# A nanobody at the surface of a START-like protein

## The starting interface

We begin with a nanobody modelled against a START-like domain-containing protein from Flavobacteriaceae. Every structure and outcome we discuss is a computational estimate, and none has been measured.

Target: MYILSKIIFHTTNQMNEKIKYELEFPIHASPSLLYQYISTPSGLSEWYADNVNSRGELFKFIWDGAEEQAKLLTKKSGERIKFRWIDDEDEPYYFEIRIQVDEITKDVSIMITDFAEEDEVEESKMLWENQISDLKQVLGSA

Starting nanobody: QVQLVESGGGLVQPGRSLRLSCAASGYTVSLYPMAWYRQAPGKQRELVASITRRGSTNYADSVKGRFTISRDNGKNTVYLQMNSLKPEDTAVYYCNVGNLNYWGQGTQVTVSS

A model of the two together, with the target as the first chain:
């Protein structure tokens, strides 16, 4: 009836699309060492998840024994790795971890590209900050 | 700022059910992996059930088919539905935010005739 049609109309038309955001984290580590930590199951297991396994292009990220699966979309040795969560298979969403070296200063950064719903972007950035802080701790850098 | 408050424990007879709640504040539960652990007297803390931020679950073999972890994002709360309780389920139950090492105070579950 009127109340039900309002609720259905409201919920079915609510915007749920994710928006792209990017982060940069300066880091004191060699690019080759960083690449090992961002691109291998063993490296990702040190900071990103409790455990990571891969078979072909399928990566399994494990937290407290529960797993999330992602497909490896692309990687470029020494530079970047890009994934898509299986739940996003038909969507344009992904996450990418990329190493950037400033051409002049040779300063090294980790660049993150990710997607989140508009109202979750700021907390998602804070989550990345915490995860990168864990990476820095494992690397012994600040 | 992060707080986890477990509730719903108690004394129950074998075969009965309990639902534990973990109310979270200071963060959004849907953005983090969450887990229930338990510790019986004289034993090490053990994983009972977990849920990832995207909703995949895992269970200890001893509770599979009897316990269900779930999440209500609107209440910022994680639940553990515990059916067909056995005396060996007696323990203090804790909720935990992934590998961030935030723990609640625990809630006692005692299964006894």
């Amino acid at each position: 009836m009127y109340i039900l049609s309002k609720i259905i109309f409201h919920t079915t038309n609510q915007m749920n699309e994710k928006i792209k955001y990017e982060l940069e984290f300066p880091i004191h580590a060699s690019p080759s060492l960083l690449y090992q930590y961002i691109s291998t199951p063993s490296g990702l297991s040190e900071w990103y998840a409790d455990n990571v396994n891969s078979r072909g292009e399928l990566f399994k990220f494990i937290w407290d024994g529960a797993e999330e699966q992602a497909k490896l979309l692309t990687k470029k040795s020494g530079e970047r790795i890009k994934f898509r969560w299986i739940d996003d298979e038909d969507e344009p969403y992904y996450f990418e971890i990329r190493i950037q070296v400033d051409e002049i200063t040779k300063d090294v950064s980790i660049m993150i590209t990710d997607f989140a719903e508009e109202d979750e972007v700021e907390e998602s950035k804070m989550l990345w900050e915490n995860q990168i802080s864990d990476l820095k701790q494992v690397l012994g850098s600040a | 700022q992060v707080q986890l408050v477990e509730s719903g424990g108690g004394l129950v007879q074998p075969g009965r059910s309990l639902r534990l709640s973990c109310a979270a504040s200071g963060y959004t539960v849907s953005l983090y992996p969450m887990a229930w652990y338990r510790q019986a007297p004289g034993k090490q803390r053990e994983l009972v059930a977990s849920i990832t931020r995207r909703g995949s679950t895992n269970y200890a073999d001893s509770v599979k088919g009897r316990f269900t972890i779930s999440r209500d994002n609107g209440k910022n709360t994680v639940y553990l539905q515990m059916n067909s309780l056995k005396p060996e389920d007696t323990a203090v139950y804790y909720c935990n935010v992934g590998n961030l090492n935030y723990w609640g105070q625990g809630t006692q579950v005692t299964v006894s005739s």

Numbering runs sequentially along each chain, without an antibody scheme. The nanobody's CDR1 lies against a target helix bearing E120, E123 and L127. Its framework meets the target's turn at D64, just after W63, while CDR2 follows the target strand from A66 to E68 and reaches the acidic loop at D87 and D88. Each design is made from the best so far, the incumbent, and compared with it.

## The helix and the turn

Our first design carries L31M and Y32L in CDR1, and it scores below the incumbent. Methionine keeps leucine's contacts with target E120 and E123 and adds S124, while L32 still meets target L127. Touching more residues is evidently not enough, though we cannot say which substitution is responsible.

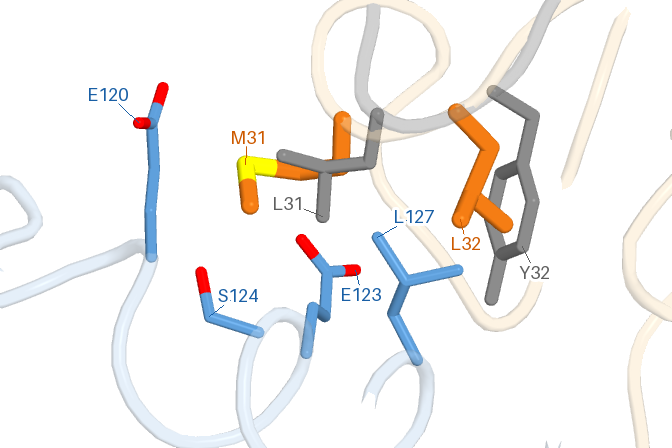
L31M and Y32L beside target E120, E123, S124 and L127, with old side chains gray, new ones orange and target residues blue. In every panel, a dashed line is a polar contact in that particular model; the text counts only contacts that most of the models share.

With T28V in CDR1 and S50D in CDR2, predicted affinity decreases sharply. T28 had hydrogen-bonded to target E123, and S50 to the backbone of target D64; now the nanobody cannot be placed reliably. Valine lacks a hydroxyl, and aspartate would set one acid beside another, so either could be the cause.

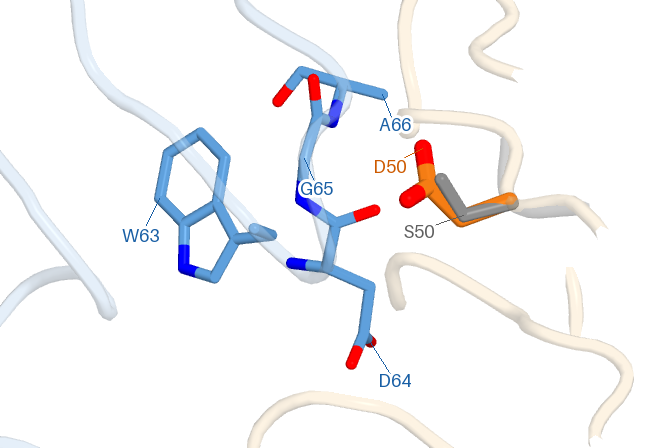
S50D, overlaid on the earlier pose, near target W63, D64, G65 and A66.

P33E, at the end of CDR1, is computed to be strongly unfavorable. Proline had rested against target W63, and with glutamate no dependable complex emerges. A negative charge probably sits poorly against that aromatic ring, with target D64 nearby.

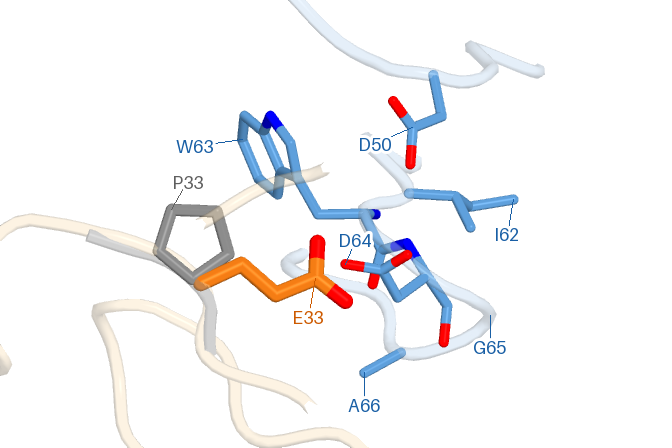
P33E, overlaid on the earlier pose, near target W63, D64 and A66.

Next come L31S and, in CDR2, T52S, which together score far below the incumbent. L31 had leaned on target E120 and E123, while T52 touched target A66 and hydrogen-bonded to E68. Both serines offer less packing surface, a plausible cost, but the new pose is too uncertain to tell us.

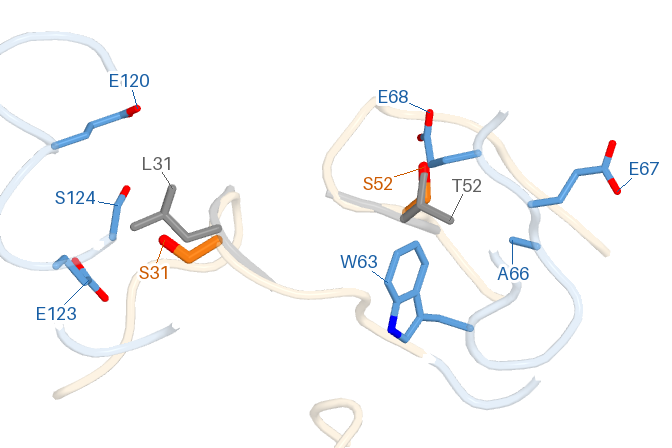
L31S and T52S, overlaid on the earlier pose, with target A66, E68, E120 and E123.

What about L31R alone? It is predicted to bind much more weakly, with no convincing placement. Arginine might seem a natural partner for target E120 and E123, but leucine's packing against those glutamates may matter more than an opposite charge. The starting design remains our incumbent.

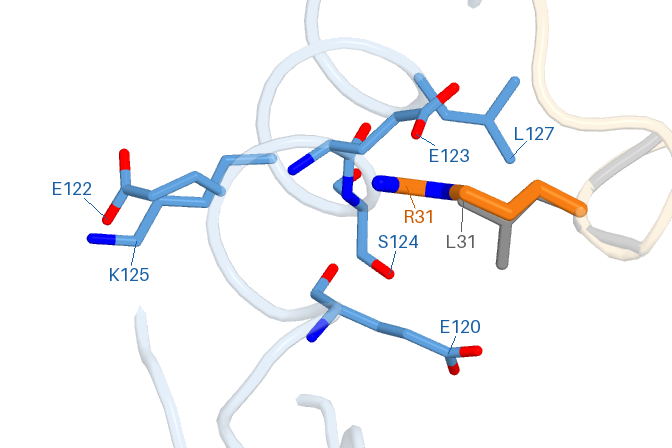
L31R, overlaid on the earlier pose, near target E120, E123, S124 and L127.

## The strands flanking the turn

Now we combine P33L with N58R in CDR2. Predicted affinity increases, and this design becomes the incumbent. Leucine keeps the contact with target W63 and extends to A66 and E67. Where asparagine lay against target G65 and A66, arginine forms a salt bridge with E67.

The pose shifts too. Nanobody A35 and L47 leave target D64, and nanobody Y37 trades its hydrogen bond to that side chain for bonds to the backbone of target W63 and D64. Broader packing and charge pairing could both contribute, and we cannot separate them.

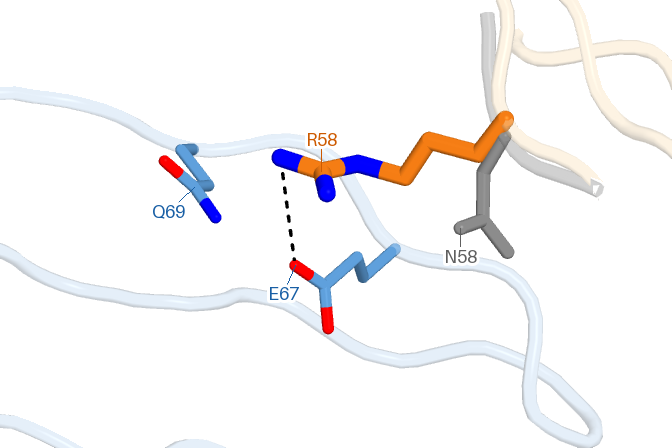
N58R near target E67 and Q69, with the old nanobody overlaid on the new pose.

G98A, in CDR3, is computed to be favorable, and we carry it forward. Glycine only grazes target W63, and alanine brushes both W63 and A66. Such light contacts explain little; perhaps the methyl group steadies the loop.

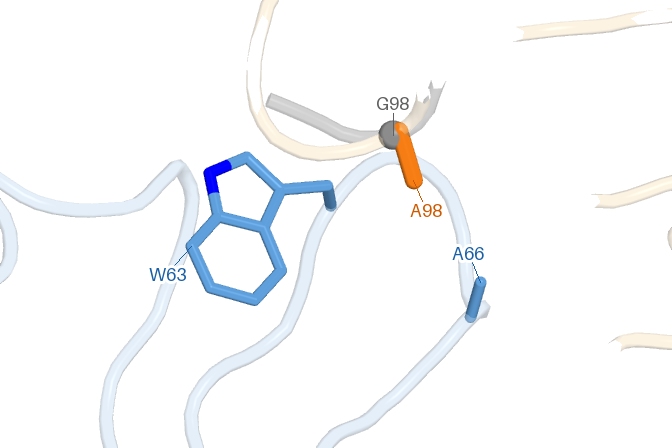
G98A beside target W63 and A66.

## From the helix to the acidic loop

Back in CDR1, Y32H leaves predicted affinity about the same, so tyrosine stays. In the incumbent, it hydrogen-bonds to target E123 and lies against L127. Histidine keeps only the L127 contact, suggesting that this hydrogen bond adds little.

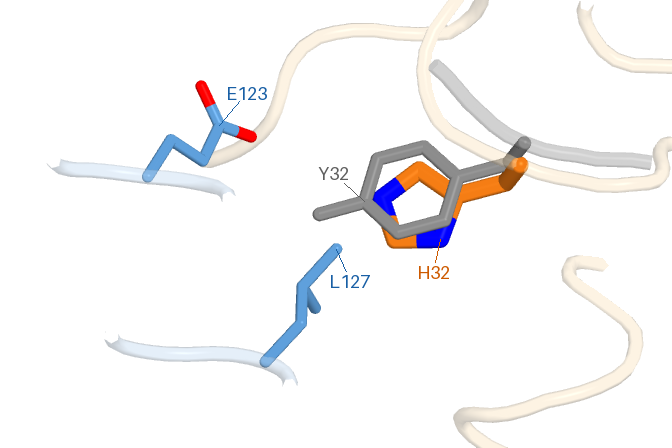
Y32H beside target E123 and L127.

R54Y, in CDR2, scores below the incumbent. Arginine here touches target M15 and D87 and forms salt bridges with D88 and E91. Tyrosine instead hydrogen-bonds to target K18 and D88 and also contacts W85 and D87. These neutral interactions apparently cannot replace a positive charge facing an acidic loop.

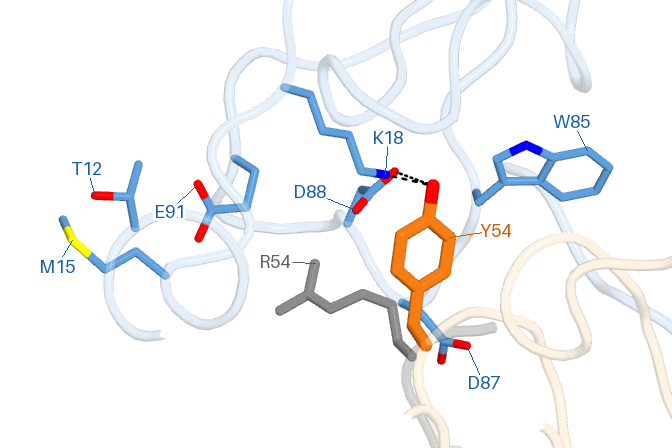
R54Y among target M15, K18, W85, D87, D88 and E91.

The CDR1 pair Y27P and L33F is predicted to bind far more weakly, and its placement is unreliable. Y27 had only skimmed target E123, whereas L33 fitted against target W63, A66 and E67. Proline may distort the loop, or phenylalanine may be too bulky for that spot.

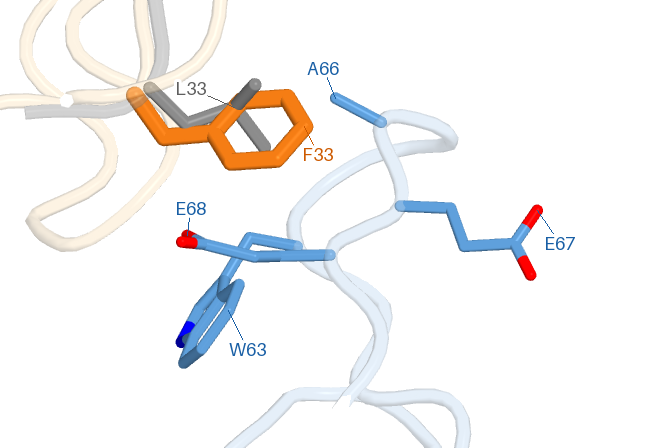
L33F near target W63, A66, E67 and E68.

With T52D, predicted affinity decreases. The incumbent's threonine rests on target E68 and hydrogen-bonds to D87. Aspartate keeps the packing but loses that bond and brings a negative charge close to both acids. Repulsion probably outweighs the contacts that nanobody L33, R53 and R54 gain.

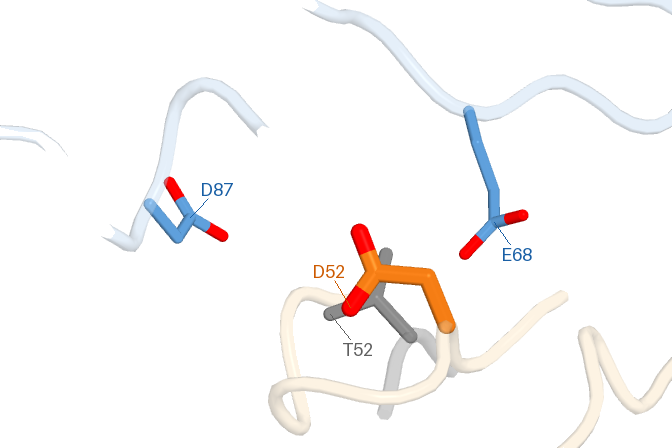
T52D beside target E68 and D87.

Taken together, L33D and R58M are computed to be highly unfavorable, and no trustworthy pose results. Aspartate would replace leucine's nonpolar contact with target W63 by a charge, while methionine cannot keep the salt bridge to target E67. This echoes P33E, although here either substitution could be to blame.

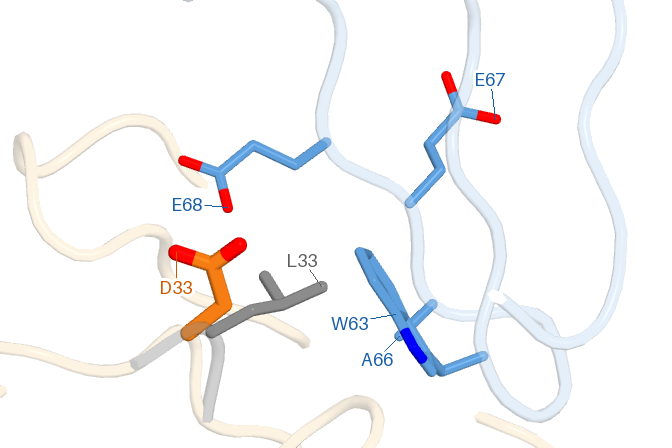
L33D, overlaid on the earlier pose, near target W63, A66, E67 and E68.

The T28F design is predicted to bind more weakly. Its backbone still hydrogen-bonds to target E123, but the bond from threonine's hydroxyl is gone. The ring settles against target E120 and E123, and nanobody Y27 gains contact with E123, yet this packing seems a poor exchange for the polar bond.

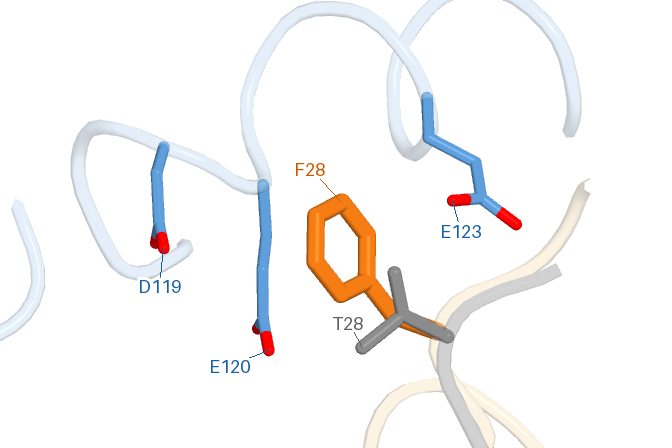
T28F beside target D119, E120 and E123.

R54K scores level with the incumbent, which keeps its arginine. Lysine retains the contact with target D87 and the salt bridge to D88, while letting go of M15 and E91. Set beside R54Y, this suggests that a positive charge near target D88 is what counts.

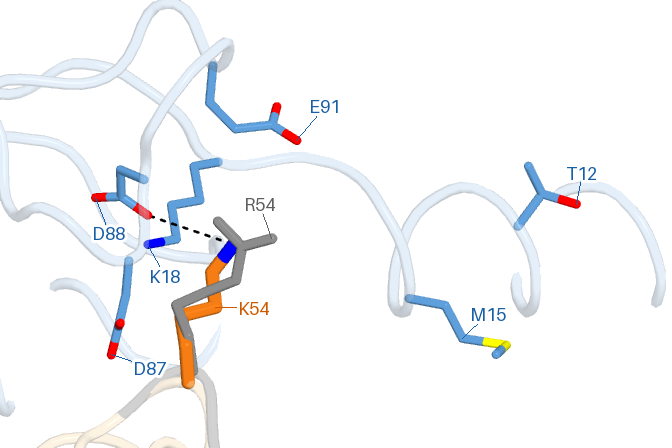
R54K among target M15, K18, D87, D88 and E91.

## The tryptophans and the acidic strand

In CDR3, N99Q is predicted to bind more tightly and becomes the incumbent. Asparagine scarcely reaches target W63, whereas glutamine, longer by a methylene, lies against it. That extra reach is the likely benefit.

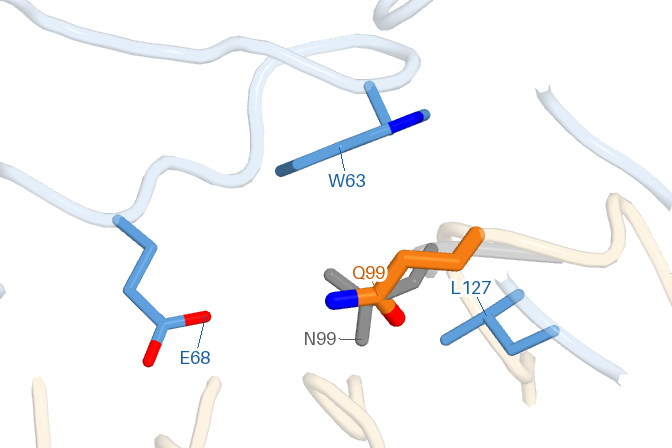
N99Q with target W63, E68 and L127.

With R53L and R58K in CDR2, predicted affinity decreases steeply. R53 had formed a salt bridge with target E68 and rested against W85; leucine loses both and hardly meets E68. K58 still touches target E67, but without the salt bridge. Losing charge pairing along this strand is a reasonable explanation, though neither substitution is tested alone.

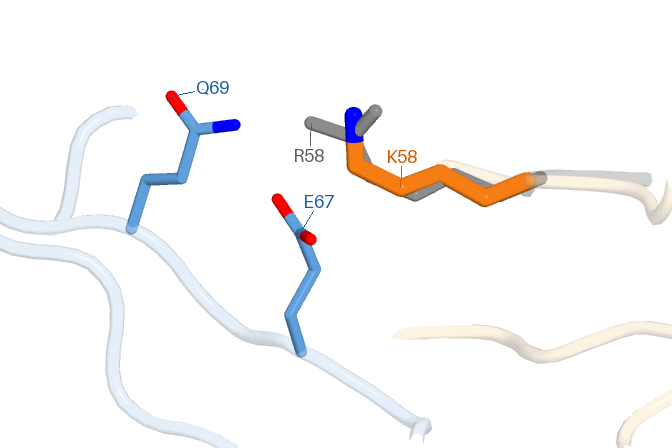
R58K beside target E67 and Q69.

## The whole interface

The best design overall carries P33L, N58R, G98A and N99Q. It scores far above the start, and its interface is predicted with confidence.

Final nanobody: QVQLVESGGGLVQPGRSLRLSCAASGYTVSLYLMAWYRQAPGKQRELVASITRRGSTRYADSVKGRFTISRDNGKNTVYLQMNSLKPEDTAVYYCNVAQLNYWGQGTQVTVSS

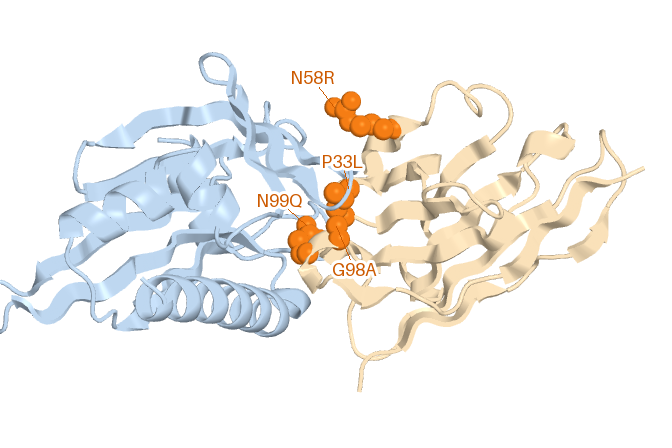
The final complex, with the target pale blue, the nanobody pale orange and the substituted side chains as orange spheres.

So what does this target want? Around its W63, the predictions favor uncharged side chains of suitable reach: nanobody L33, A98 and Q99, with Y37 holding the backbone of the turn. Along the target helix, they favor a hydroxyl at nanobody position 28, leucine at 31, and either tyrosine or histidine at 32.

Across the target's acidic strand and loop, the predictions favor a positive CDR2: arginines at 53 and 58 facing target E68 and E67, arginine or lysine at 54 facing target D88, and a neutral threonine at 52.

They argue against acids at nanobody positions 33 and 52, arginine at 31, phenylalanine at 28 and tyrosine at 54. An acid at 50 and a large ring at 33 are also suspect, though seen only in paired substitutions. On this acidic surface, the favored designs place positive charge where it forms salt bridges and keep well-fitted, neutral side chains elsewhere.